# Edits to a nanobody against a thioredoxin-like protein from Chloroflexota

A tryptophan on the target's final helix is the most distinctive residue of the site studied here. Around it lie a histidine, an arginine, several small or aliphatic side chains and a neighbouring stretch of β-strand. The target was a thioredoxin-like fold domain-containing protein from Chloroflexota, possibly a single domain of it, and the binder was a nanobody. All structures and effects on binding were computed rather than measured, and may be mistaken.

Target sequence: MLPLRVYVSATCTVCKYTYELIERLRTIRPDYPVEVIDLDQDSSKRPAFVFGTPTYVVGETVIALGNPELSTLLAWLDHIARVSI

Starting nanobody: QVQLQESGGGLVQPGGSLRLSCAASGLTSSNYDGSWYRQAPGKERELVATTVVSTGSAQYADSVKGRFTISRDNAKNTVSLQMNSLKPEDTAVYYCNLFIFEINSPKEYWGQGTQVTVSS

The two are predicted to dock like this:
Amino acid sequence: MLPLRVYVSATCTVCKYTYELIERLRTIRPDYPVEVIDLDQDSSKRPAFVFGTPTYVVGETVIALGNPELSTLLAWLDHIARVSI
Amino acid sequence: QVQLQESGGGLVQPGGSLRLSCAASGLTSSNYDGSWYRQAPGKERELVATTVVSTGSAQYADSVKGRFTISRDNAKNTVSLQMNSLKPEDTAVYYCNLFIFEINSPKEYWGQGTQVTVSS
Repeated sequence: MLPLRVYVSATCTVCKYTYELIERLRTIRPDYPVEVIDLDQDSSKRPAFVFGTPTYVVGETVIALGNPELSTLLAWLDHIARVSI
Repeated sequence: QVQLQESGGGLVQPGGSLRLSCAASGLTSSNYDGSWYRQAPGKERELVATTVVSTGSAQYADSVKGRFTISRDNAKNTVSLQMNSLKPEDTAVYYCNLFIFEINSPKEYWGQGTQVTVSS
């Protein structure tokens, strides 16, 4: 499975809710790999298609801008897992 | 609302071919994965083939590799499954699935199914 990458930054006032959402996701889907990327620690890791934070990405596909509902995030990851055979 | 209609199922002898087609009405995006699933009596539904728009590739179950080919026609909003060298084990109801990649709002749709029967 391609990992979920979540881009965050220090100027992202809603990113505290991002961390809460990721913890809920890890409880429900502990099998799905998740990487949190803090752009203030390493701005060279910013892909060209990431313009703000938080941004949720799988491979090169942006799946959410801002914090999505958990059910929305799960719908994406469930599909990606099913087609990753 | 997106609606999916499968067609092309039927009865065919072993070694024969069929082409399934999935027509999507109401579709406004080309950014989707199109998939075919199947379910035989007494078995769980299984993924047969899928397009993967993020990589530009297709994926196939091991049991159909080399015999089936998935394709899509964006102009006609169709996803097709060419099935060659059919075997009795391929007998099932085949379902079309679309997963639409909309940022913050993914959508998934299923067809009602089309019967494929491979029998001598």

Residues are numbered sequentially along each chain, not by an antibody scheme. In the starting model, the binder's CDR3 loop lay across the target's Trp76 and reached the strand from Val62 to Leu65. CDR1 met the target's His79, while CDR2 and the framework touched Val83 and the terminal Ile85. Each round applied an edit to the running best and was judged against it.

## Round 1: F99Q

The binder's Phe99, in CDR3, packed against Ala75, Trp76 and His79 on the target helix. With glutamine in its place, the design ranked far worse. No reliable bound arrangement emerged, so there were no new contacts to examine. A flexible polar amide is probably a poor substitute for a flat ring on this largely nonpolar patch.

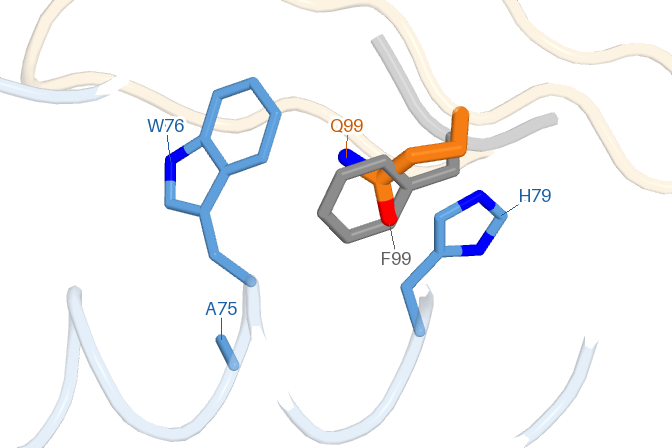
F99Q beside the target's Ala75, Trp76 and His79, with the old side chain in gray, the new one in orange and target residues in blue. These views use one predicted model apiece and draw its polar contacts as dashes; the description keeps to bonds found in a majority of the models.

## Round 2: F99L

Leucine was next to replace Phe99, keeping a hydrophobic side chain where the ring had met the target's Trp76 and its neighbours. Predicted binding was much weaker, and the complex could not be modelled with confidence. Hydrophobicity alone seemed insufficient, perhaps because leucine lacks the reach and broad face of an aromatic ring.

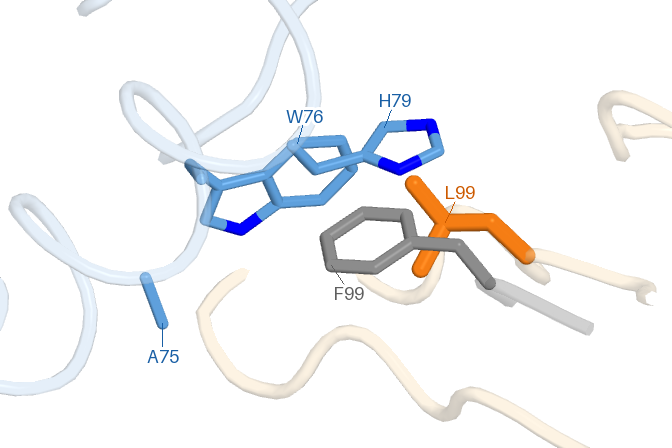
F99L with the target's Ala75, Trp76 and His79.

## Round 3: F99P

This edit exchanged the same helix-facing phenylalanine for proline. The result ranked far below the running best and had no dependable pose. Proline offers little surface to the target's Trp76 and His79, and its constrained backbone may also have disturbed the base of CDR3.

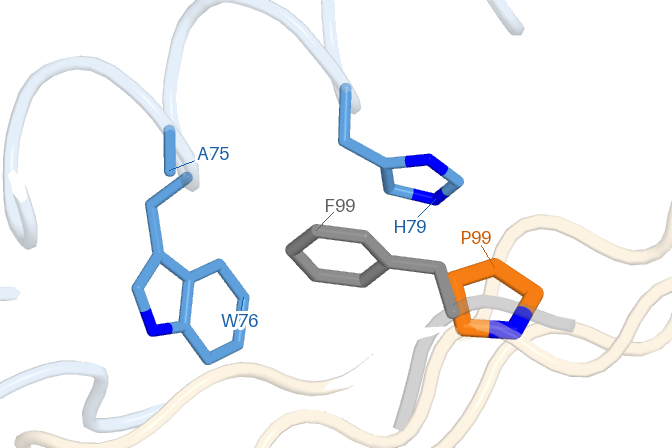
F99P near Ala75, Trp76 and His79 of the target.

## Round 4: I103W

Further along CDR3, the binder's Ile103 rested on Val62, Ala64 and Leu65 of the target strand. Substituting tryptophan made predicted binding far weaker. The nanobody's placement became uncertain, plausibly because the bulky indole could not fit where a compact branched side chain had sat.

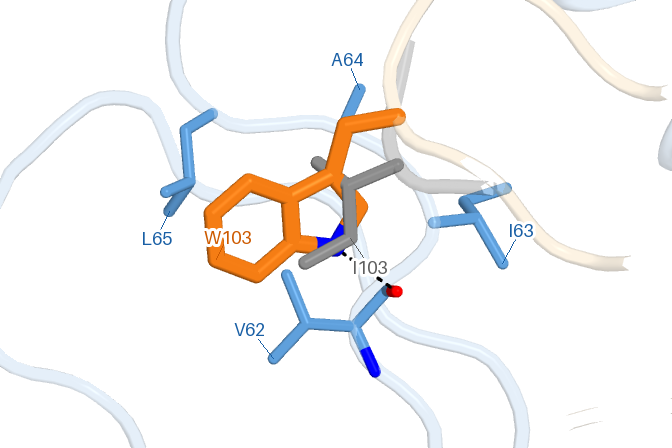
I103W against the target strand from Val62 to Leu65.

## Round 5: F99N

Asparagine was substituted for Phe99, the binder's contact with Ala75, Trp76 and His79. This design ranked much worse, without a trustworthy model of the complex. Polar, aliphatic and cyclic replacements had now fared alike, which suggested that the ring's size and shape mattered, although no other aromatic residue was tried.

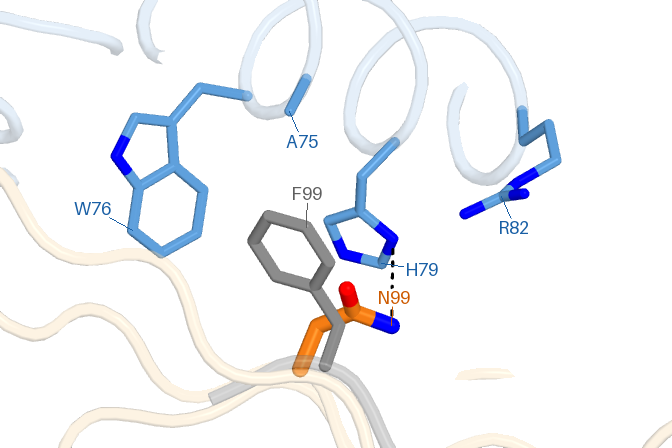
F99N with the target's Ala75, Trp76, His79 and Arg82.

## Round 6: N104Y

The binder's Asn104, in CDR3, made a backbone-to-backbone hydrogen bond with the target's Ile63, packed on Ala64 and hydrogen-bonded to the backbone of Leu65. Changing it to tyrosine gave far weaker predicted binding.

Tyr104 kept a bond to the Leu65 backbone and formed a backbone hydrogen bond to the target's Thr72, but the Ile63 pairing and Ala64 packing disappeared. The binder's Ile103 also lost Val62 and Ala64, while its Leu47 gained contact with Val83. The large ring had probably displaced the loop from the strand.

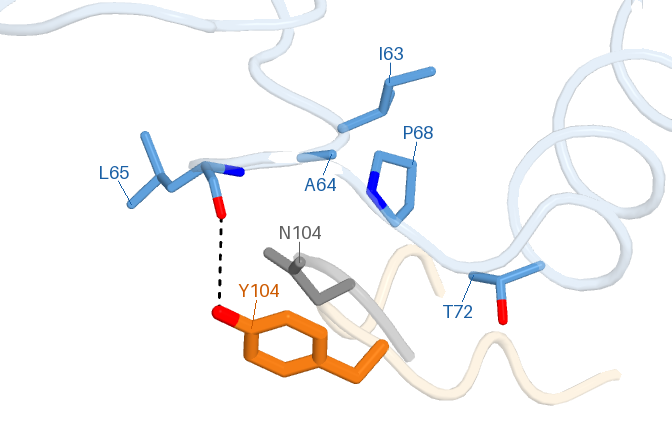
N104Y among the target's Ile63, Ala64, Leu65, Pro68 and Thr72.

## Round 7: Q59F

In CDR2, Gln59 packed against the target's terminal Ile85. Phenylalanine at this position ranked far worse. The ring still touched Ile85, but the binder's framework residue Leu47 no longer did, and its Tyr37 gained a hydrogen bond to the target's Arg82. The ring may have crowded out Leu47, though these shifts did not readily explain so large a drop.

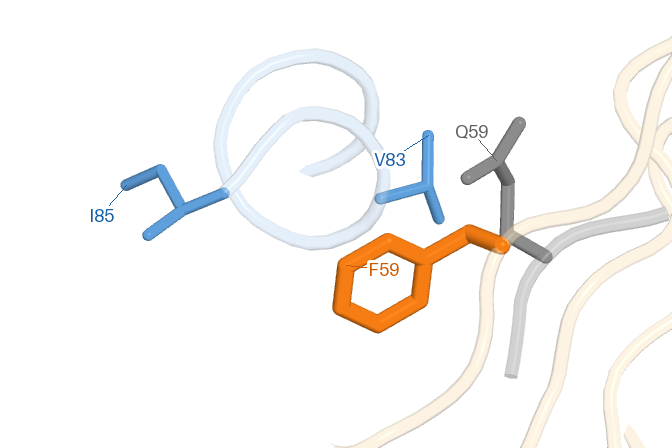
Q59F next to the target's Val83 and Ile85.

## Round 8: N104S

Serine, a smaller polar residue, replaced Asn104, which had touched the target's Ile63, Ala64 and Leu65. Predicted binding fell sharply. The backbone pairing with Ile63 survived, but the Ala64 packing and the hydrogen bond to Leu65 were lost. Serine was probably too short to supply them, and the backbone pairing did not appear to be enough by itself.

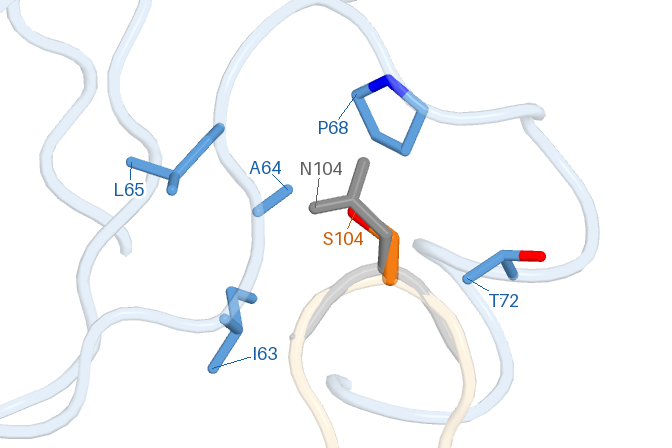
N104S with Ile63, Ala64, Leu65, Pro68 and Thr72 of the target.

## Round 9: S35K

The binder's Ser35, in CDR1, only grazed the target's Val83. When it became lysine, the design ranked much worse and no convincing complex was obtained. A long cationic side chain may have lacked room here, or been repelled by the target's nearby Arg82.

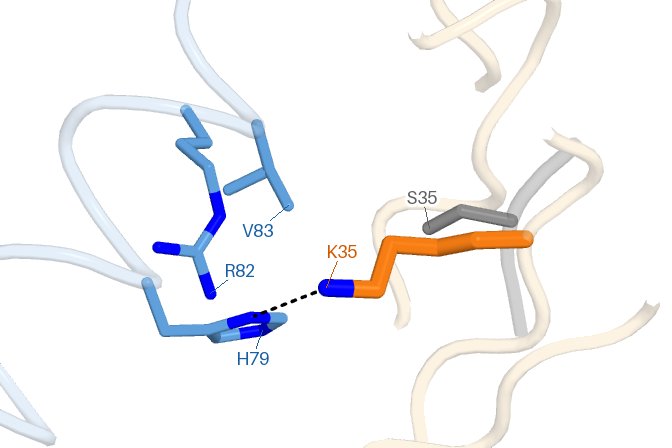
S35K near the target's His79, Arg82 and Val83.

## Round 10: E108V

Glu108, late in the binder's CDR3, formed a salt bridge with the target's Arg82. Replacing it with valine left predicted binding far weaker. Val108 had no persistent contact with the target, and Arg82 picked up packing from the binder's Tyr37. That contact apparently could not compensate for the loss of an oppositely charged partner.

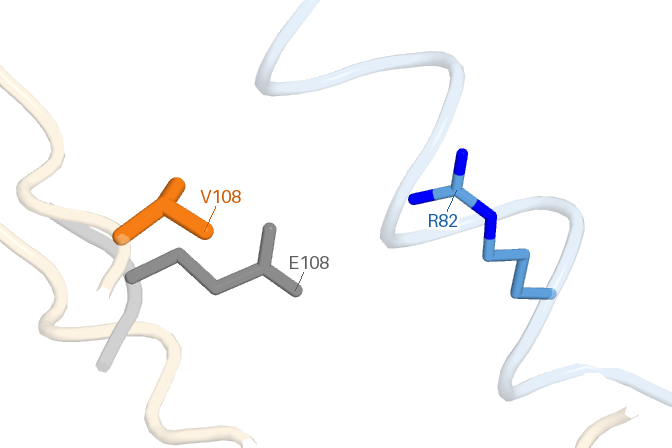
E108V and the target's Arg82.

## Round 11: V53T

Val53, in the binder's CDR2, had no lasting contact with the target. Threonine has nearly the same shape, with a hydroxyl in place of one methyl group. The edited design ranked better and became the running best, so V53T was carried forward.

Thr53 did not engage the target either, and the contacts therefore offered no explanation. A more polar residue may have suited the loop's conformation or its exposure to solvent.

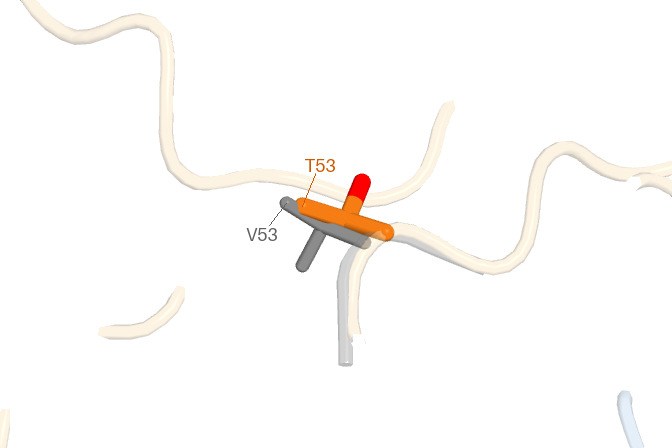
V53T, with no target residue close enough to be drawn.

## Round 12: D33T

The binder's Asp33, in CDR1, both hydrogen-bonded to the target's His79 and packed against it. Threonine here ranked far below the V53T design. It preserved the packing but not the hydrogen bond, while the binder's Gln59 gained a bond to the backbone of Ile85. The carboxylate seemed to be a partner for the histidine that a neutral hydroxyl could not replace.

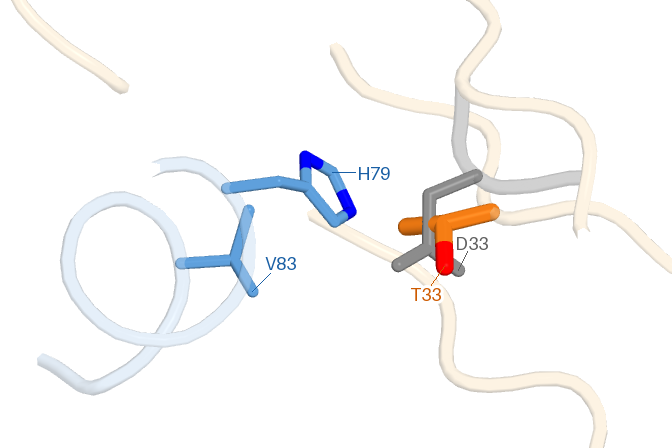
D33T beside the target's His79 and Val83.

## Round 13: N104T

Threonine took the place of Asn104, the binder residue hydrogen-bonded to the target backbone at Ile63 and Leu65. Predicted binding was much weaker, and the pose was too uncertain to interpret. Together with tyrosine and serine, this suggested that the position needed asparagine's particular length and amide geometry, which none of these hydroxyl-bearing residues reproduced.

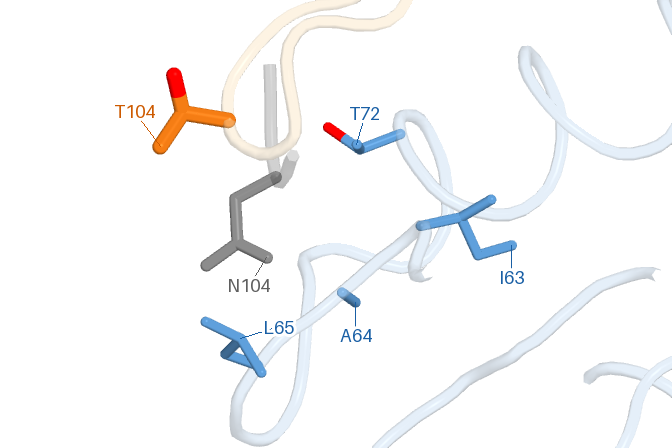
N104T with the target's Ile63, Ala64, Leu65 and Thr72.

## Round 14: D33L

Leucine, similar to aspartate in outline but nonpolar, replaced Asp33 opposite the target's His79. The design ranked far worse, with no well-defined bound position. A leucine side chain cannot hydrogen-bond, so the result was consistent with His79 needing a polar partner as well as packing.

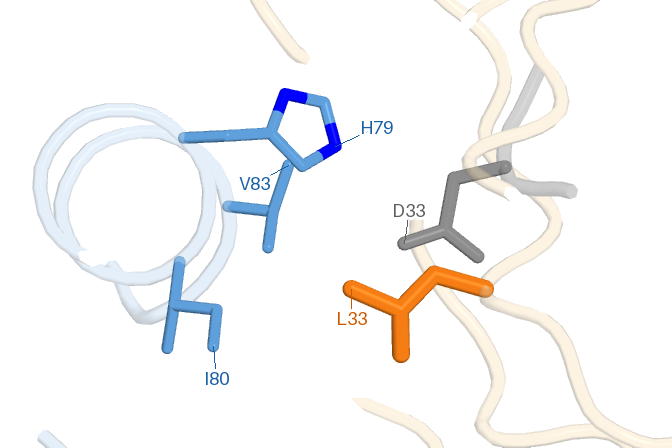
D33L near His79, Ile80 and Val83 of the target.

## Round 15: S54L

Ser54, in the binder's CDR2, made only marginal contact with the target's Thr61. With leucine there, predicted binding was stronger, and the design carrying V53T/S54L became the running best.

Leu54 packed against the target's Leu2, Val58, Thr61 and Ile80, a mostly hydrophobic patch where the N-terminus, strands and helix come together. The binder's Val52 also gained contact with Val83, and its Phe101 with Thr61. Leucine probably covered nonpolar surface that serine could not reach, and may have helped neighbouring residues settle against the target.

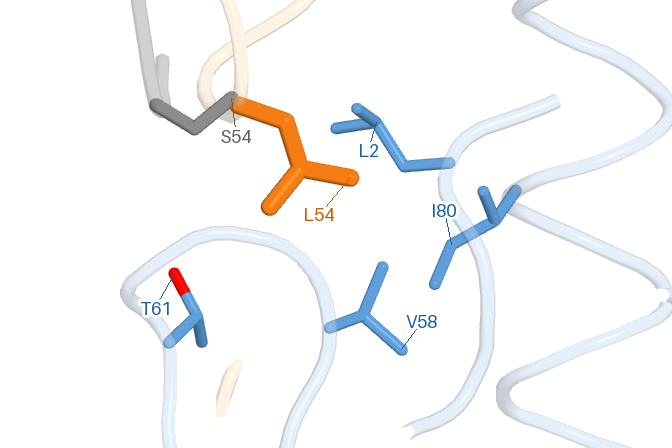
S54L among the target's Leu2, Val58, Thr61 and Ile80.

## Round 16: D33Y

Tyrosine was substituted for Asp33, the binder's hydrogen-bond partner for the target's His79. The design ranked much worse than the running best and yielded no credible pose. Although tyrosine can hydrogen-bond, its hydroxyl sits at the far end of a large ring. All the replacements tried here pointed to a preference for a short, acidic side chain.

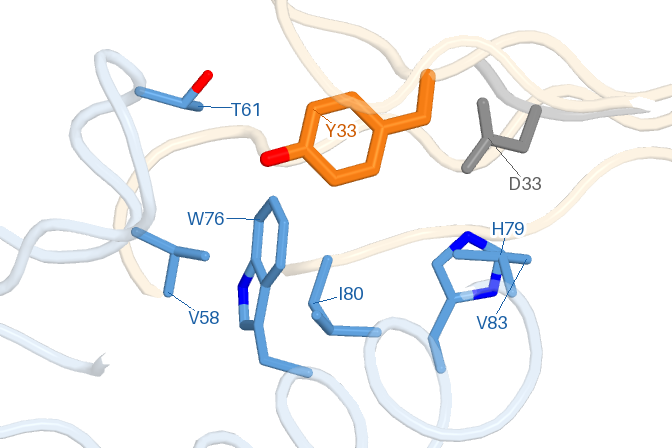
D33Y with the target's Val58, Thr61, Trp76, His79, Ile80 and Val83.

## Round 17: G56S

Gly56, in the binder's CDR2, made no stable contact with the target. Changing it to serine left the ranking essentially unchanged, and the edit was not kept. Ser56 likewise stayed clear of the target, although the binder's Phe101 lost its contact with Thr61. The position seemed to tolerate a small side chain without gaining from it.

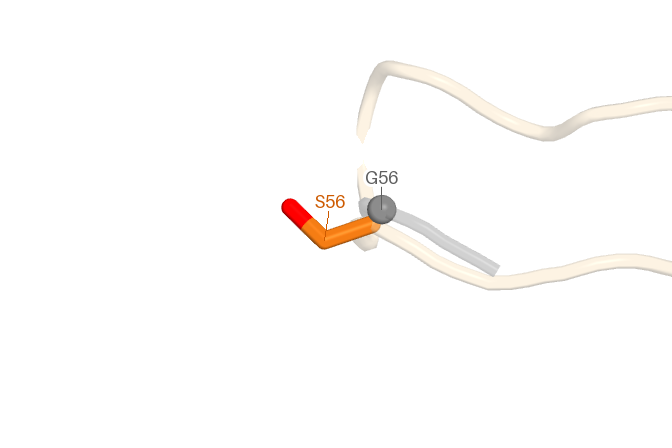
G56S, with no target residue near enough to be shown.

## What the target wants from a binder

The best design overall carried V53T/S54L. It ranked far better than the starting nanobody, and its interface was predicted with confidence.

Final nanobody: QVQLQESGGGLVQPGGSLRLSCAASGLTSSNYDGSWYRQAPGKERELVATTVTLTGSAQYADSVKGRFTISRDNAKNTVSLQMNSLKPEDTAVYYCNLFIFEINSPKEYWGQGTQVTVSS

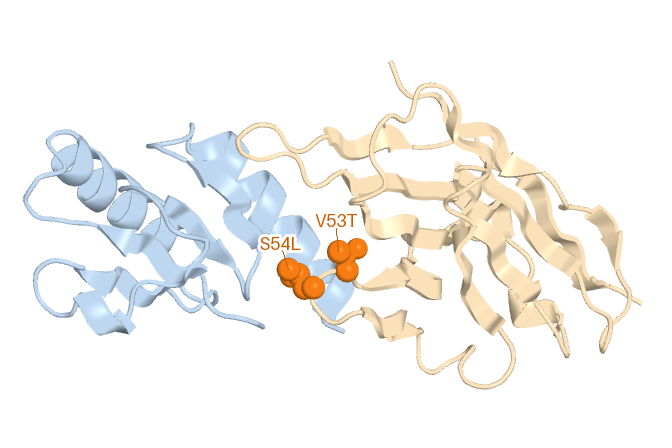
The whole final complex, with the target in pale blue, the binder in pale orange and the V53T/S54L side chains as orange spheres.

The predictions favored a binder whose CDR3 spanned helix and strand. They preferred phenylalanine at position 99 against the target's Ala75, Trp76 and His79, and compact isoleucine over tryptophan at 103 against Val62, Ala64 and Leu65. At 104 they favored asparagine, which hydrogen-bonded to the strand's backbone. The binder's Phe101 and Pro106 also packed on Trp76, but neither was varied.

On the polar side of the helix, the predictions favored acidic partners, with the binder's Asp33 facing His79 and its Glu108 facing Arg82. In CDR2 they favored leucine at 54, covering the target's Leu2, Val58, Thr61 and Ile80, and threonine at 53, for reasons that remained unclear.

The changes to avoid, on this computed evidence, were removing the ring at 99 or either acid, replacing Asn104, and introducing bulky side chains at 35, 59 or 103. Every edit to an established contact ranked far worse. The predicted gains came from outside those contacts, in one case by extending a hydrophobic side chain onto nonpolar surface that the starting design had hardly reached.